# Fitting a minibinder to a YmaF-like protein

Exposed strands pose a mixed chemical problem: a binder must cover nonpolar patches while accommodating the backbone groups and charged side chains beside them. The target here is a YmaF-like protein from Eubacteriales, possibly a single domain of it, and its partner is a 74-residue minibinder. All structures and outcomes below are computed predictions, not assay results.

Target sequence: MGYRDRGYYPRPYPEEQRHVHEIQGSVKTAGAHPHEHRFCTVSGEAIPYGSNDHVHDVIFRTDYHGEHYHEFKGKTGCMVRVGDRHVHYLESITSIDDGHKHRFECATLIENPTGEGHY

Starting binder: QRLRERIYITFLRLRRFMRDGRWRFIEADGDRFRFRDKNSGDYADAVPEGNYLDIIIRDKNNRQIFIAMAMLPQ

This is the structural model for those sequences.
């Protein structure tokens, strides 16, 4: 019954505005002893940008190399359509840790891949 | 509670990217959520910090072996 759902719904935000992206990637090789780090994270919700577009906040900590890791905080680029779904590109640099930083570039996964209408 | 739901959902979205990805929820102690990897016996603690979720994974000897951080979506 459709009416039975009203008592358990979260706050009524439009579904297209309430989405996140899963992200995983690797940083580019850097350091006096050349190495890489991997990262995984989940973005913030869509932030409107211009007409009919949006970006997302992103934060992560990389995995360890030896005893150090790096951090990042920033925003994605605007959406990139892939059929009826979309992704975002992100290119930036990490924090400086252990005397160096890493450049990185990645794309998000599609929006809400495990959500109710988002497979 | 909405915060607890956000913590749980955020961890579920990350679980496949962390170690071998076989995480099972064990318990919540306040806002600290604990998960255990079905294969390795490693465990993860997910704790909110402002708008972020901090995740620390330790092995059976309590050695920290992995960390992650993500936004806690509203």
């Amino acid at each position: 019954m459709g009416y039975r759902d009203r008592g358990y719904y979260p706050r009524p935000y439009p579904e297209e505005q309430r989405h996140v992206h899963e992200i995983q990637g690797s940083v580019k090789t850097a350091g006096a002893h050349p190495h890489e780090h991997r990262f995984c994270t989940v973005s913030g919700e869509a932030i409107p940008y211009g007409s009919n577009d949006h970006v997302h906040d992103v934060i992560f900590r990389t995995d360890y190399h030896g005893e150090h890791y790096h951090e990042f905080k920033g925003k994605t680029g605007c959406m990139v359509r892939v059929g009826d779904r979309h992704v975002h590109y992100l290119e930036s640099i990490t924090s400086i840790d252990d005397g160096h930083k890493h450049r990185f570039e990645c794309a998000t996964l599609i929006e809400n891949p495990t959500g109710e209408g988002h497979y | 509670q909405r915060l607890r739901e956000r913590i749980y959902i955020t961890f579920l979205r990350l679980r496949r990217f962390m170690r071998d990805g076989r995480w099972r929820f064990i318990e919540a102690d306040g806002d600290r959520f604990r998960f255990r990897d079905k294969n390795s016996g490693d465990y993860a603690d997910a704790v909110p910090e402002g708008n972020y979720l901090d995740i620390i994974i330790r092995d059976k000897n309590n050695r920290q072996i992995f960390i992650a951080m993500a936004m806690l979506p509203q």

The binder meets the target mainly through helix 1 and strand 5. Each step mutates the reference, meaning the best design so far, and is compared with it.

## 1. L14Y

Q: Is the L14Y variant predicted to bind better or worse than the reference?

A: Far worse. Binder Leu14, in helix 1, rests against target Cys40, Thr41 and Val42. With tyrosine, no reliable complex emerges, so new contacts cannot be read. The larger, hydroxyl-bearing ring may not fit this spot. The starting design remains the reference.

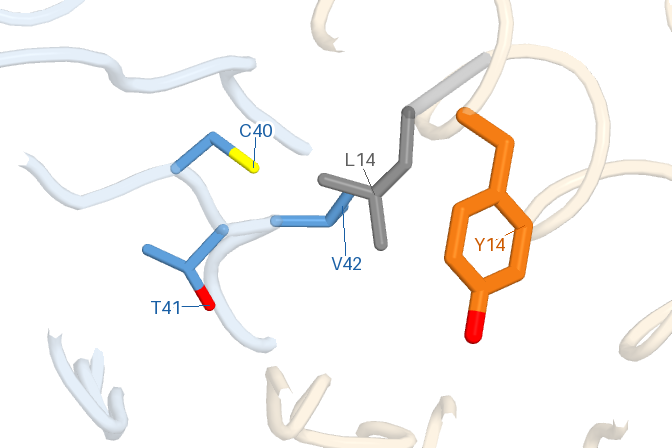
L14Y overlaid on the reference pose near target Cys40, Thr41 and Val42, with the old side chain gray, the new one orange and target residues blue. The close-ups each come from a single predicted structure, whose polar contacts are dashed; the text goes by what most predictions agree on, which may be fewer bonds.

## 2. R2Q/Q74K

Q: Would swapping the reference for R2Q/Q74K improve our predicted hit?

A: No, it is a large setback, and the binder's placement becomes uncertain. Binder Arg2 in helix 1 has no lasting target contact, and its loop residue Gln74 only grazes target Glu45. These contacts do not explain the loss, and both mutations are dropped.

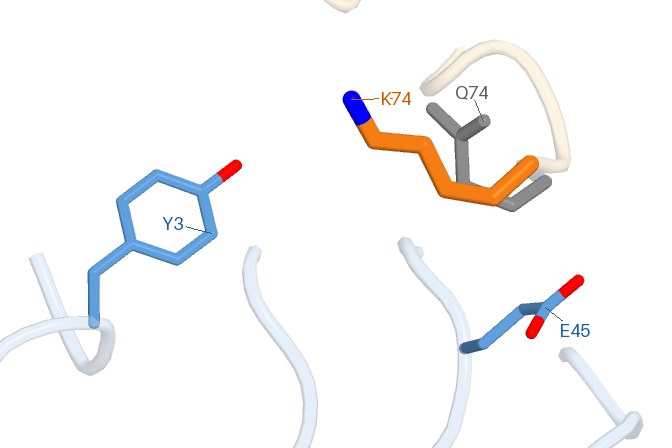
Q74K with target Tyr3 and Glu45.

## 3. L14H

Q: Is L14H predicted to be a gain-of-affinity substitution?

A: No, predicted affinity falls sharply, with no dependable binding mode. Like tyrosine, histidine puts a flat ring with polar atoms where leucine meets target Cys40 to Val42. Together, the results suggest a preference for an aliphatic side chain. Leu14 stays.

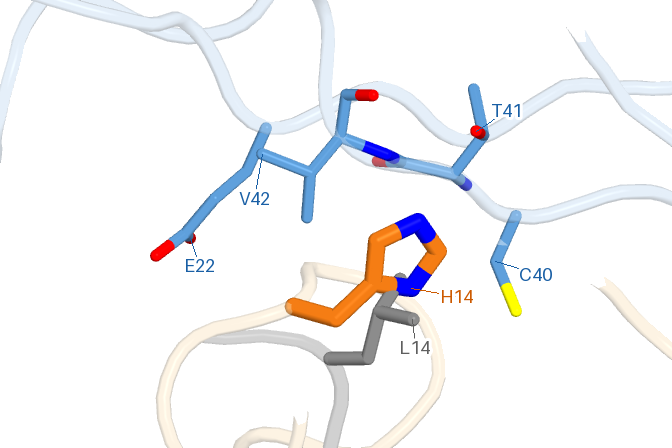
L14H overlaid on the reference pose near target Glu22, Cys40, Thr41 and Val42.

## 4. F17L/Y52W

Q: Should we expect F17L/Y52W to bind better or worse?

A: Far worse, with no settled complex. Binder Phe17 in helix 1 spans target Glu22, Gln24, Cys40 and Leu109. Binder Tyr52 in strand 4 touches target Ile59 and hydrogen-bonds to Lys73. Leucine offers less surface and tryptophan lacks the hydroxyl, so either could be responsible. Neither is kept.

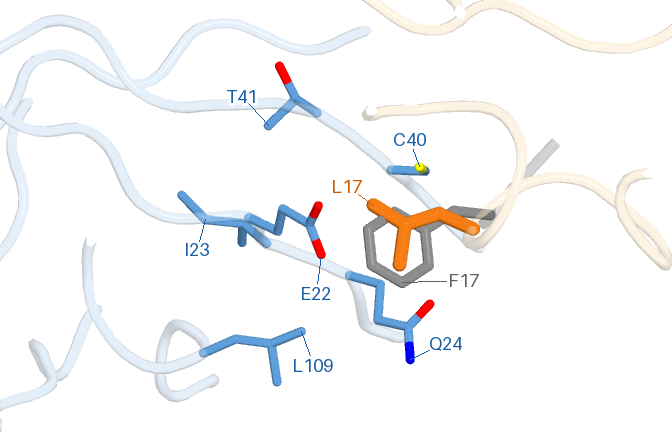
F17L with target Glu22, Gln24, Cys40 and Leu109.

## 5. Q64E/M69E

Q: Would moving to Q64E/M69E improve the modelled binding?

A: No, it is a major setback that leaves the pose unresolved. The binder's loop residue Gln64 hydrogen-bonds to target Tyr64. Binder Met69 in strand 5 lies against target Ile59, Phe60 and Arg61, and makes a backbone hydrogen bond to Thr41. Covering a charge on that partly nonpolar surface may be costly, though the mutations are not separated. Both are discarded.

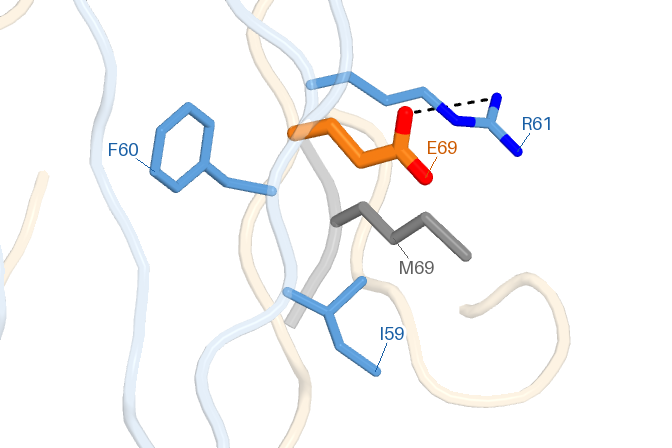
M69E with target Ile59, Phe60 and Arg61.

## 6. R13M/P73N

Q: Does R13M/P73N raise predicted affinity?

A: No, it lowers it greatly, and no trustworthy pose results. Binder Arg13 in helix 1 contacts target Glu22 and Val42 and hydrogen-bonds to Asn112. Binder Pro73, in a loop, sits against target Val20 and Glu45. Losing arginine's polar tip or proline's rigidity could each matter. The reference stands.

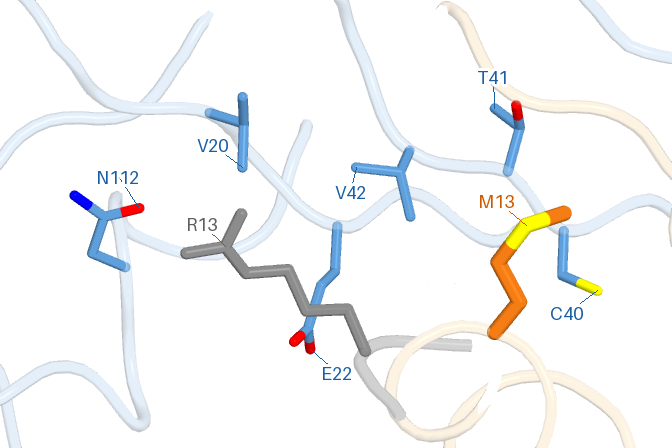
R13M overlaid on the reference pose near target Glu22, Val42 and Asn112.

## 7. D54H/M69R

Q: Is D54H/M69R a better or worse predicted binder?

A: Much worse, and it cannot be placed reliably. Binder Asp54 in strand 4 forms a salt bridge with target Arg61. Histidine removes the negative partner, while arginine at binder position 69 brings positive charge near the same target residue. The pair plausibly spoils the charge match and is set aside.

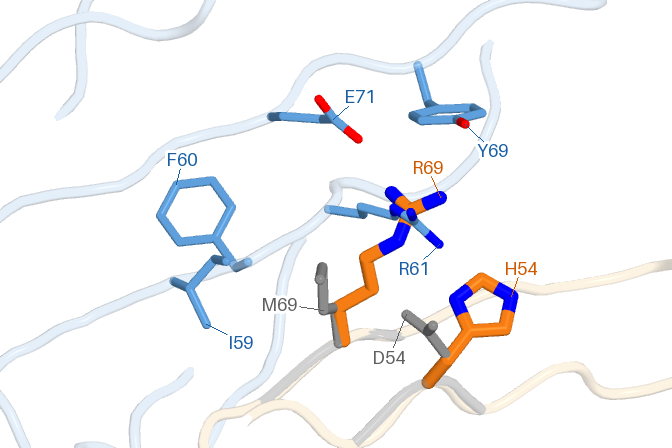
D54H/M69R overlaid on the reference pose near target Ile59, Phe60 and Arg61.

## 8. R13Y/A68Y

Q: Would R13Y/A68Y be a predicted improvement on the reference?

A: No, it is a severe setback, without a credible complex. Tyrosine removes binder Arg13's positive charge beside target Glu22. Binder Ala68 in strand 5 just brushes target Cys40, and a ring there may crowd the interface. Neither mutation is carried forward.

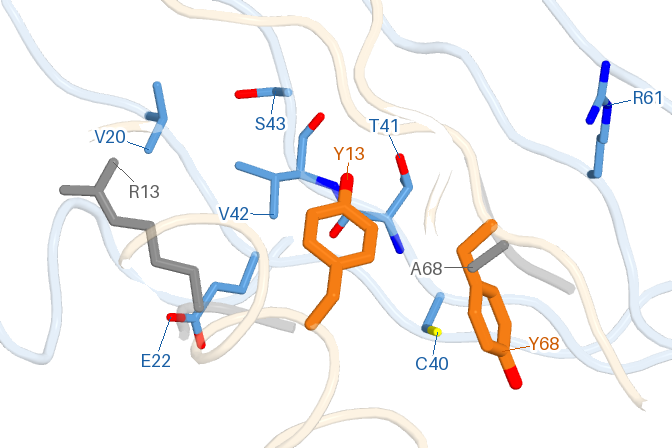
R13Y/A68Y overlaid on the reference pose near target Glu22, Cys40, Val42 and Arg61.

## 9. R13Y/Q74D

Q: Is R13Y/Q74D expected to gain affinity?

A: No, predicted affinity drops steeply and the pose is again uncertain. Each variant lacking binder Arg13 has fared badly, suggesting that it matters, but each carries another mutation. Here, aspartate at the binder's end could also repel target Glu45. The reference is unchanged.

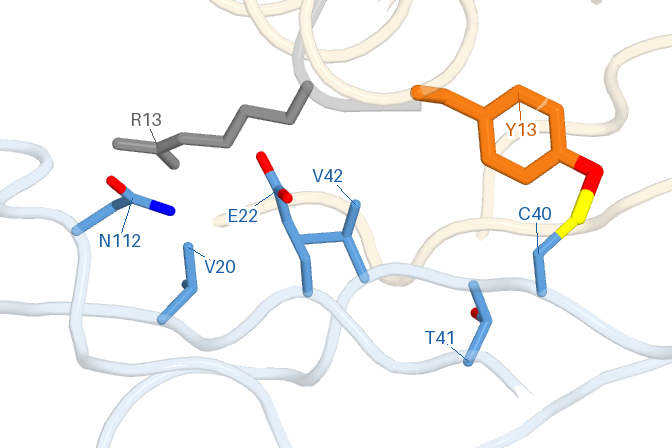
R13Y with target Glu22, Val42 and Asn112.

## 10. M18R/M69Q

Q: If we order M18R/M69Q, should we expect better or worse binding?

A: Far worse, with no convincing placement. Binder Met18, in the loop after helix 1, touches target Cys40, while binder Met69 covers target Ile59. Both replacements are more polar and may suit those surfaces poorly. Both methionines stay.

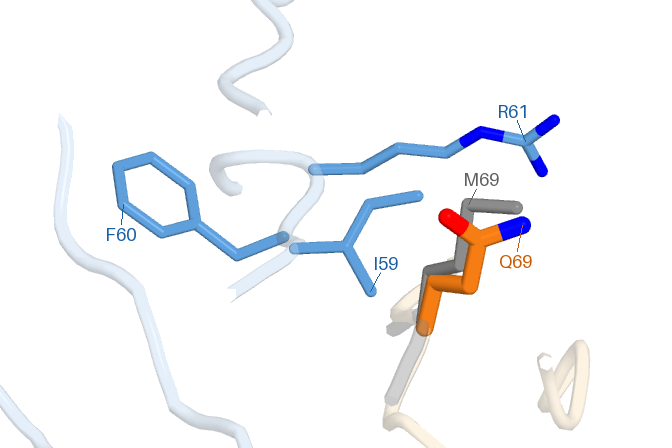
M69Q overlaid on the reference pose near target Ile59, Phe60 and Arg61.

## 11. F66Y/A68T

Q: Would switching to F66Y/A68T improve our predicted hit?

A: Yes, it is an improvement. In strand 5, binder Tyr66 keeps phenylalanine's contact with target Asp63. Binder Thr68 hydrogen-bonds to the backbone of target Cys40, which alanine hardly reached. Meanwhile, binder Met69 loses contact with target Phe60, and binder Ala70 with target Thr41. The new bond is a plausible source of the gain, but neither mutation is tested alone. This variant becomes the reference.

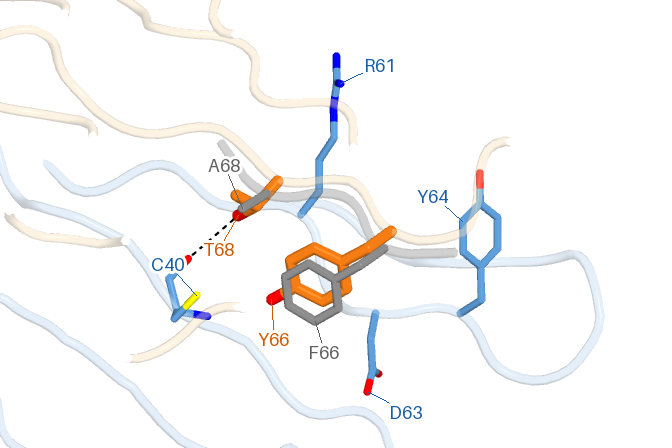
F66Y/A68T with target Cys40, Arg61, Asp63 and Tyr64.

## 12. L14V/I67W

Q: Does L14V/I67W increase computed affinity?

A: No, it reduces it heavily, leaving no reliable pose. Valine is aliphatic but shorter than binder Leu14, and may reach target Cys40 to Val42 less well. Binder Ile67 in strand 5 nestles among target Arg61, Tyr64 and Tyr69, where tryptophan may be too bulky. Both mutations are dropped.

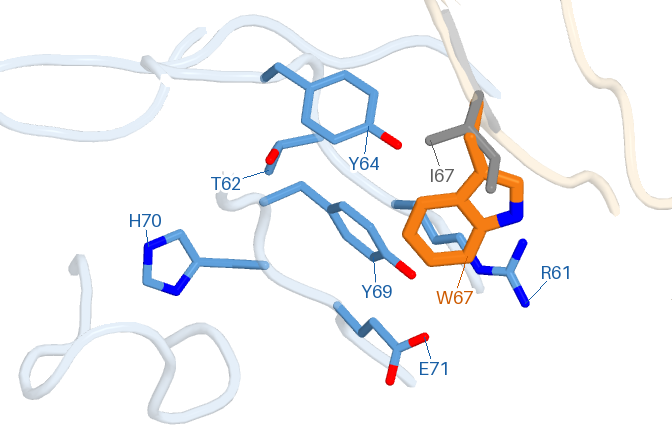
I67W overlaid on the reference pose near target Arg61, Tyr64 and Tyr69.

## 13. I9L/T68I

Q: Does I9L/T68I bind better or worse in the prediction?

A: Far worse, and its position on the target is unclear. Binder Ile9 in helix 1 makes no consistent target contact. Isoleucine at binder position 68 lacks the hydroxyl that can bond to target Cys40's backbone. Alanine was tolerated without one, so added bulk may also count. The reference holds.

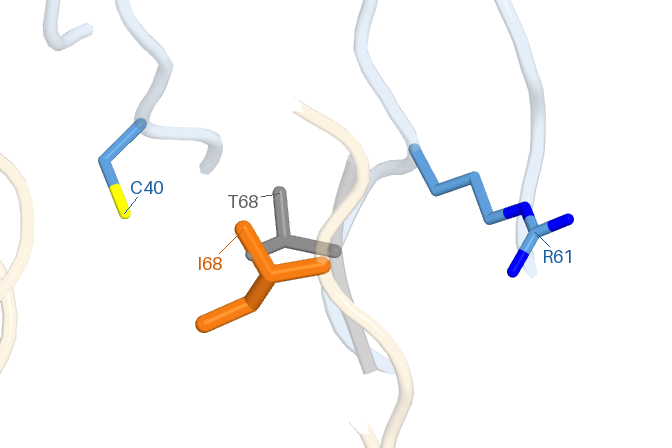
T68I overlaid on the reference pose near target Cys40 and Arg61.

## 14. I67T

Q: Would replacing the reference with I67T improve predicted binding?

A: Yes, it is a large improvement. Binder Thr67 gives up isoleucine's contact with target Tyr64, stays against target Arg61 and Tyr69, and adds a hydrogen bond to Arg61. Threonine keeps the beta-branched shape that suits strands while supplying a hydroxyl, which probably explains the gain. This time the credit belongs to one mutation, and the variant becomes the reference.

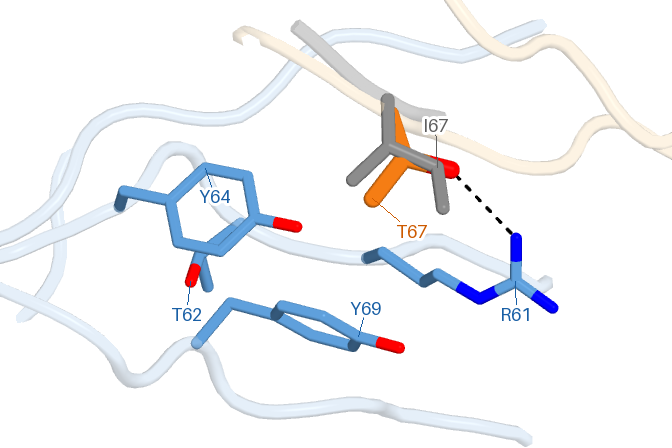
I67T with target Arg61, Thr62, Tyr64 and Tyr69.

## 15. Q64F/M69L

Q: Is Q64F/M69L a predicted gain in affinity?

A: No, it is a large loss. Binder Phe64 lies against target Tyr64 but lacks glutamine's hydrogen bond. Binder Leu69 keeps the backbone bond to target Thr41 and the contacts with Ile59 and Arg61, and also touches Phe60. However, binder Thr68 loses its bond to target Cys40, and binder Ala70 loses contact with target Val42. Strand 5 may sit less well, though either mutation could be the cause. Neither is kept.

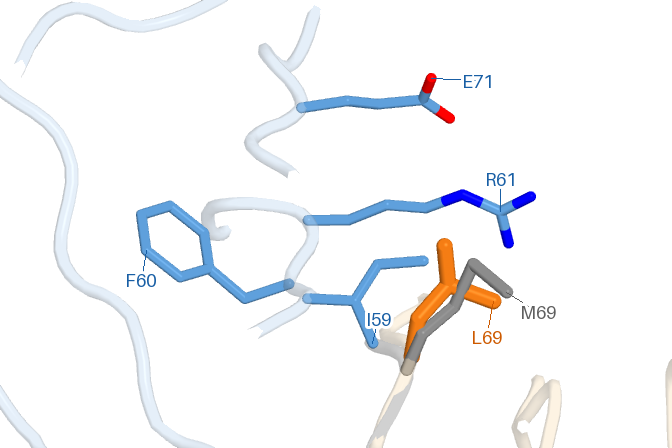
M69L with target Ile59, Phe60 and Arg61.

## 16. I9R/M71N

Q: Is I9R/M71N expected to bind better or worse than the reference?

A: Better; predicted binding improves. Binder Ile9 touches target Tyr119 in the current reference, whereas Arg9 only skims target Glu116. In strand 5, binder Asn71 retains methionine's backbone pairing with target Val42 and its contacts with Ser43 and Gly44. It gives up packing against target Asp57 and Ile59 but adds hydrogen bonds to the backbone of Val42 and to Asp57. Binder Gln74 also settles against target Glu45. The amide's bonds may drive the gain, but Arg9 could contribute. Both mutations are kept.

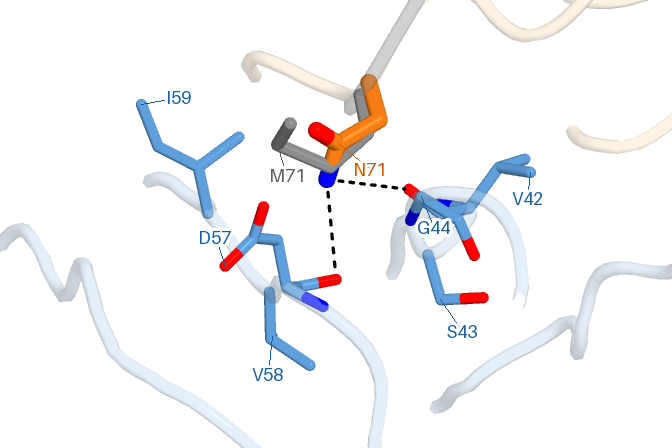
M71N with target Val42, Ser43, Gly44, Asp57 and Ile59.

## What this target wants

The best design carries I9R/F66Y/I67T/A68T/M71N. It has a confidently modelled interface and is predicted to bind far better than the start.

Final binder: QRLRERIYRTFLRLRRFMRDGRWRFIEADGDRFRFRDKNSGDYADAVPEGNYLDIIIRDKNNRQIYTTMANLPQ

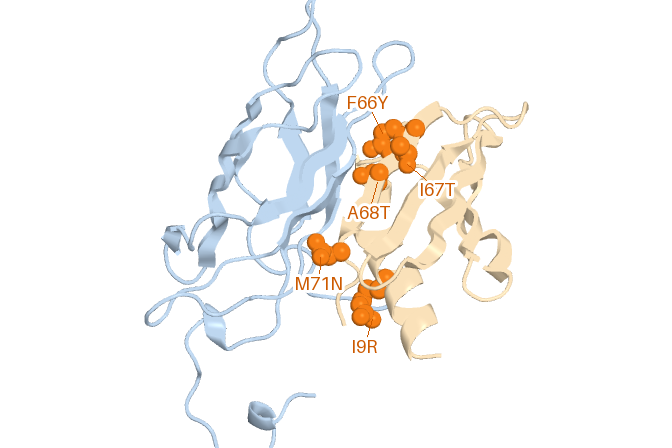
The final complex, with the target pale blue, the binder pale orange and side chains that differ from the start as orange spheres.

The predictions favor compact hydrogen-bonding side chains along binder strand 5. Thr67, bonded to target Arg61, has the clearest support. Thr68 and Asn71, each introduced with another mutation, bond to the target backbone at Cys40 and Val42, respectively.

They also favor keeping nonpolar cover: binder Leu14 and Phe17 around target Cys40, and binder Met69 over target Ile59. Binder Arg13 ends in a salt bridge with target Glu116, while binder Asp54 pairs with target Arg61. Binder Tyr52 and Gln64 add hydrogen bonds to target Lys73 and Tyr64, respectively.

The clearest thing to avoid is tyrosine or histidine at binder position 14. On evidence from paired mutations only, the predictions also disfavor bulky residues at binder positions 67 and 68, and replacing Arg13 or Met69, even with leucine at 69.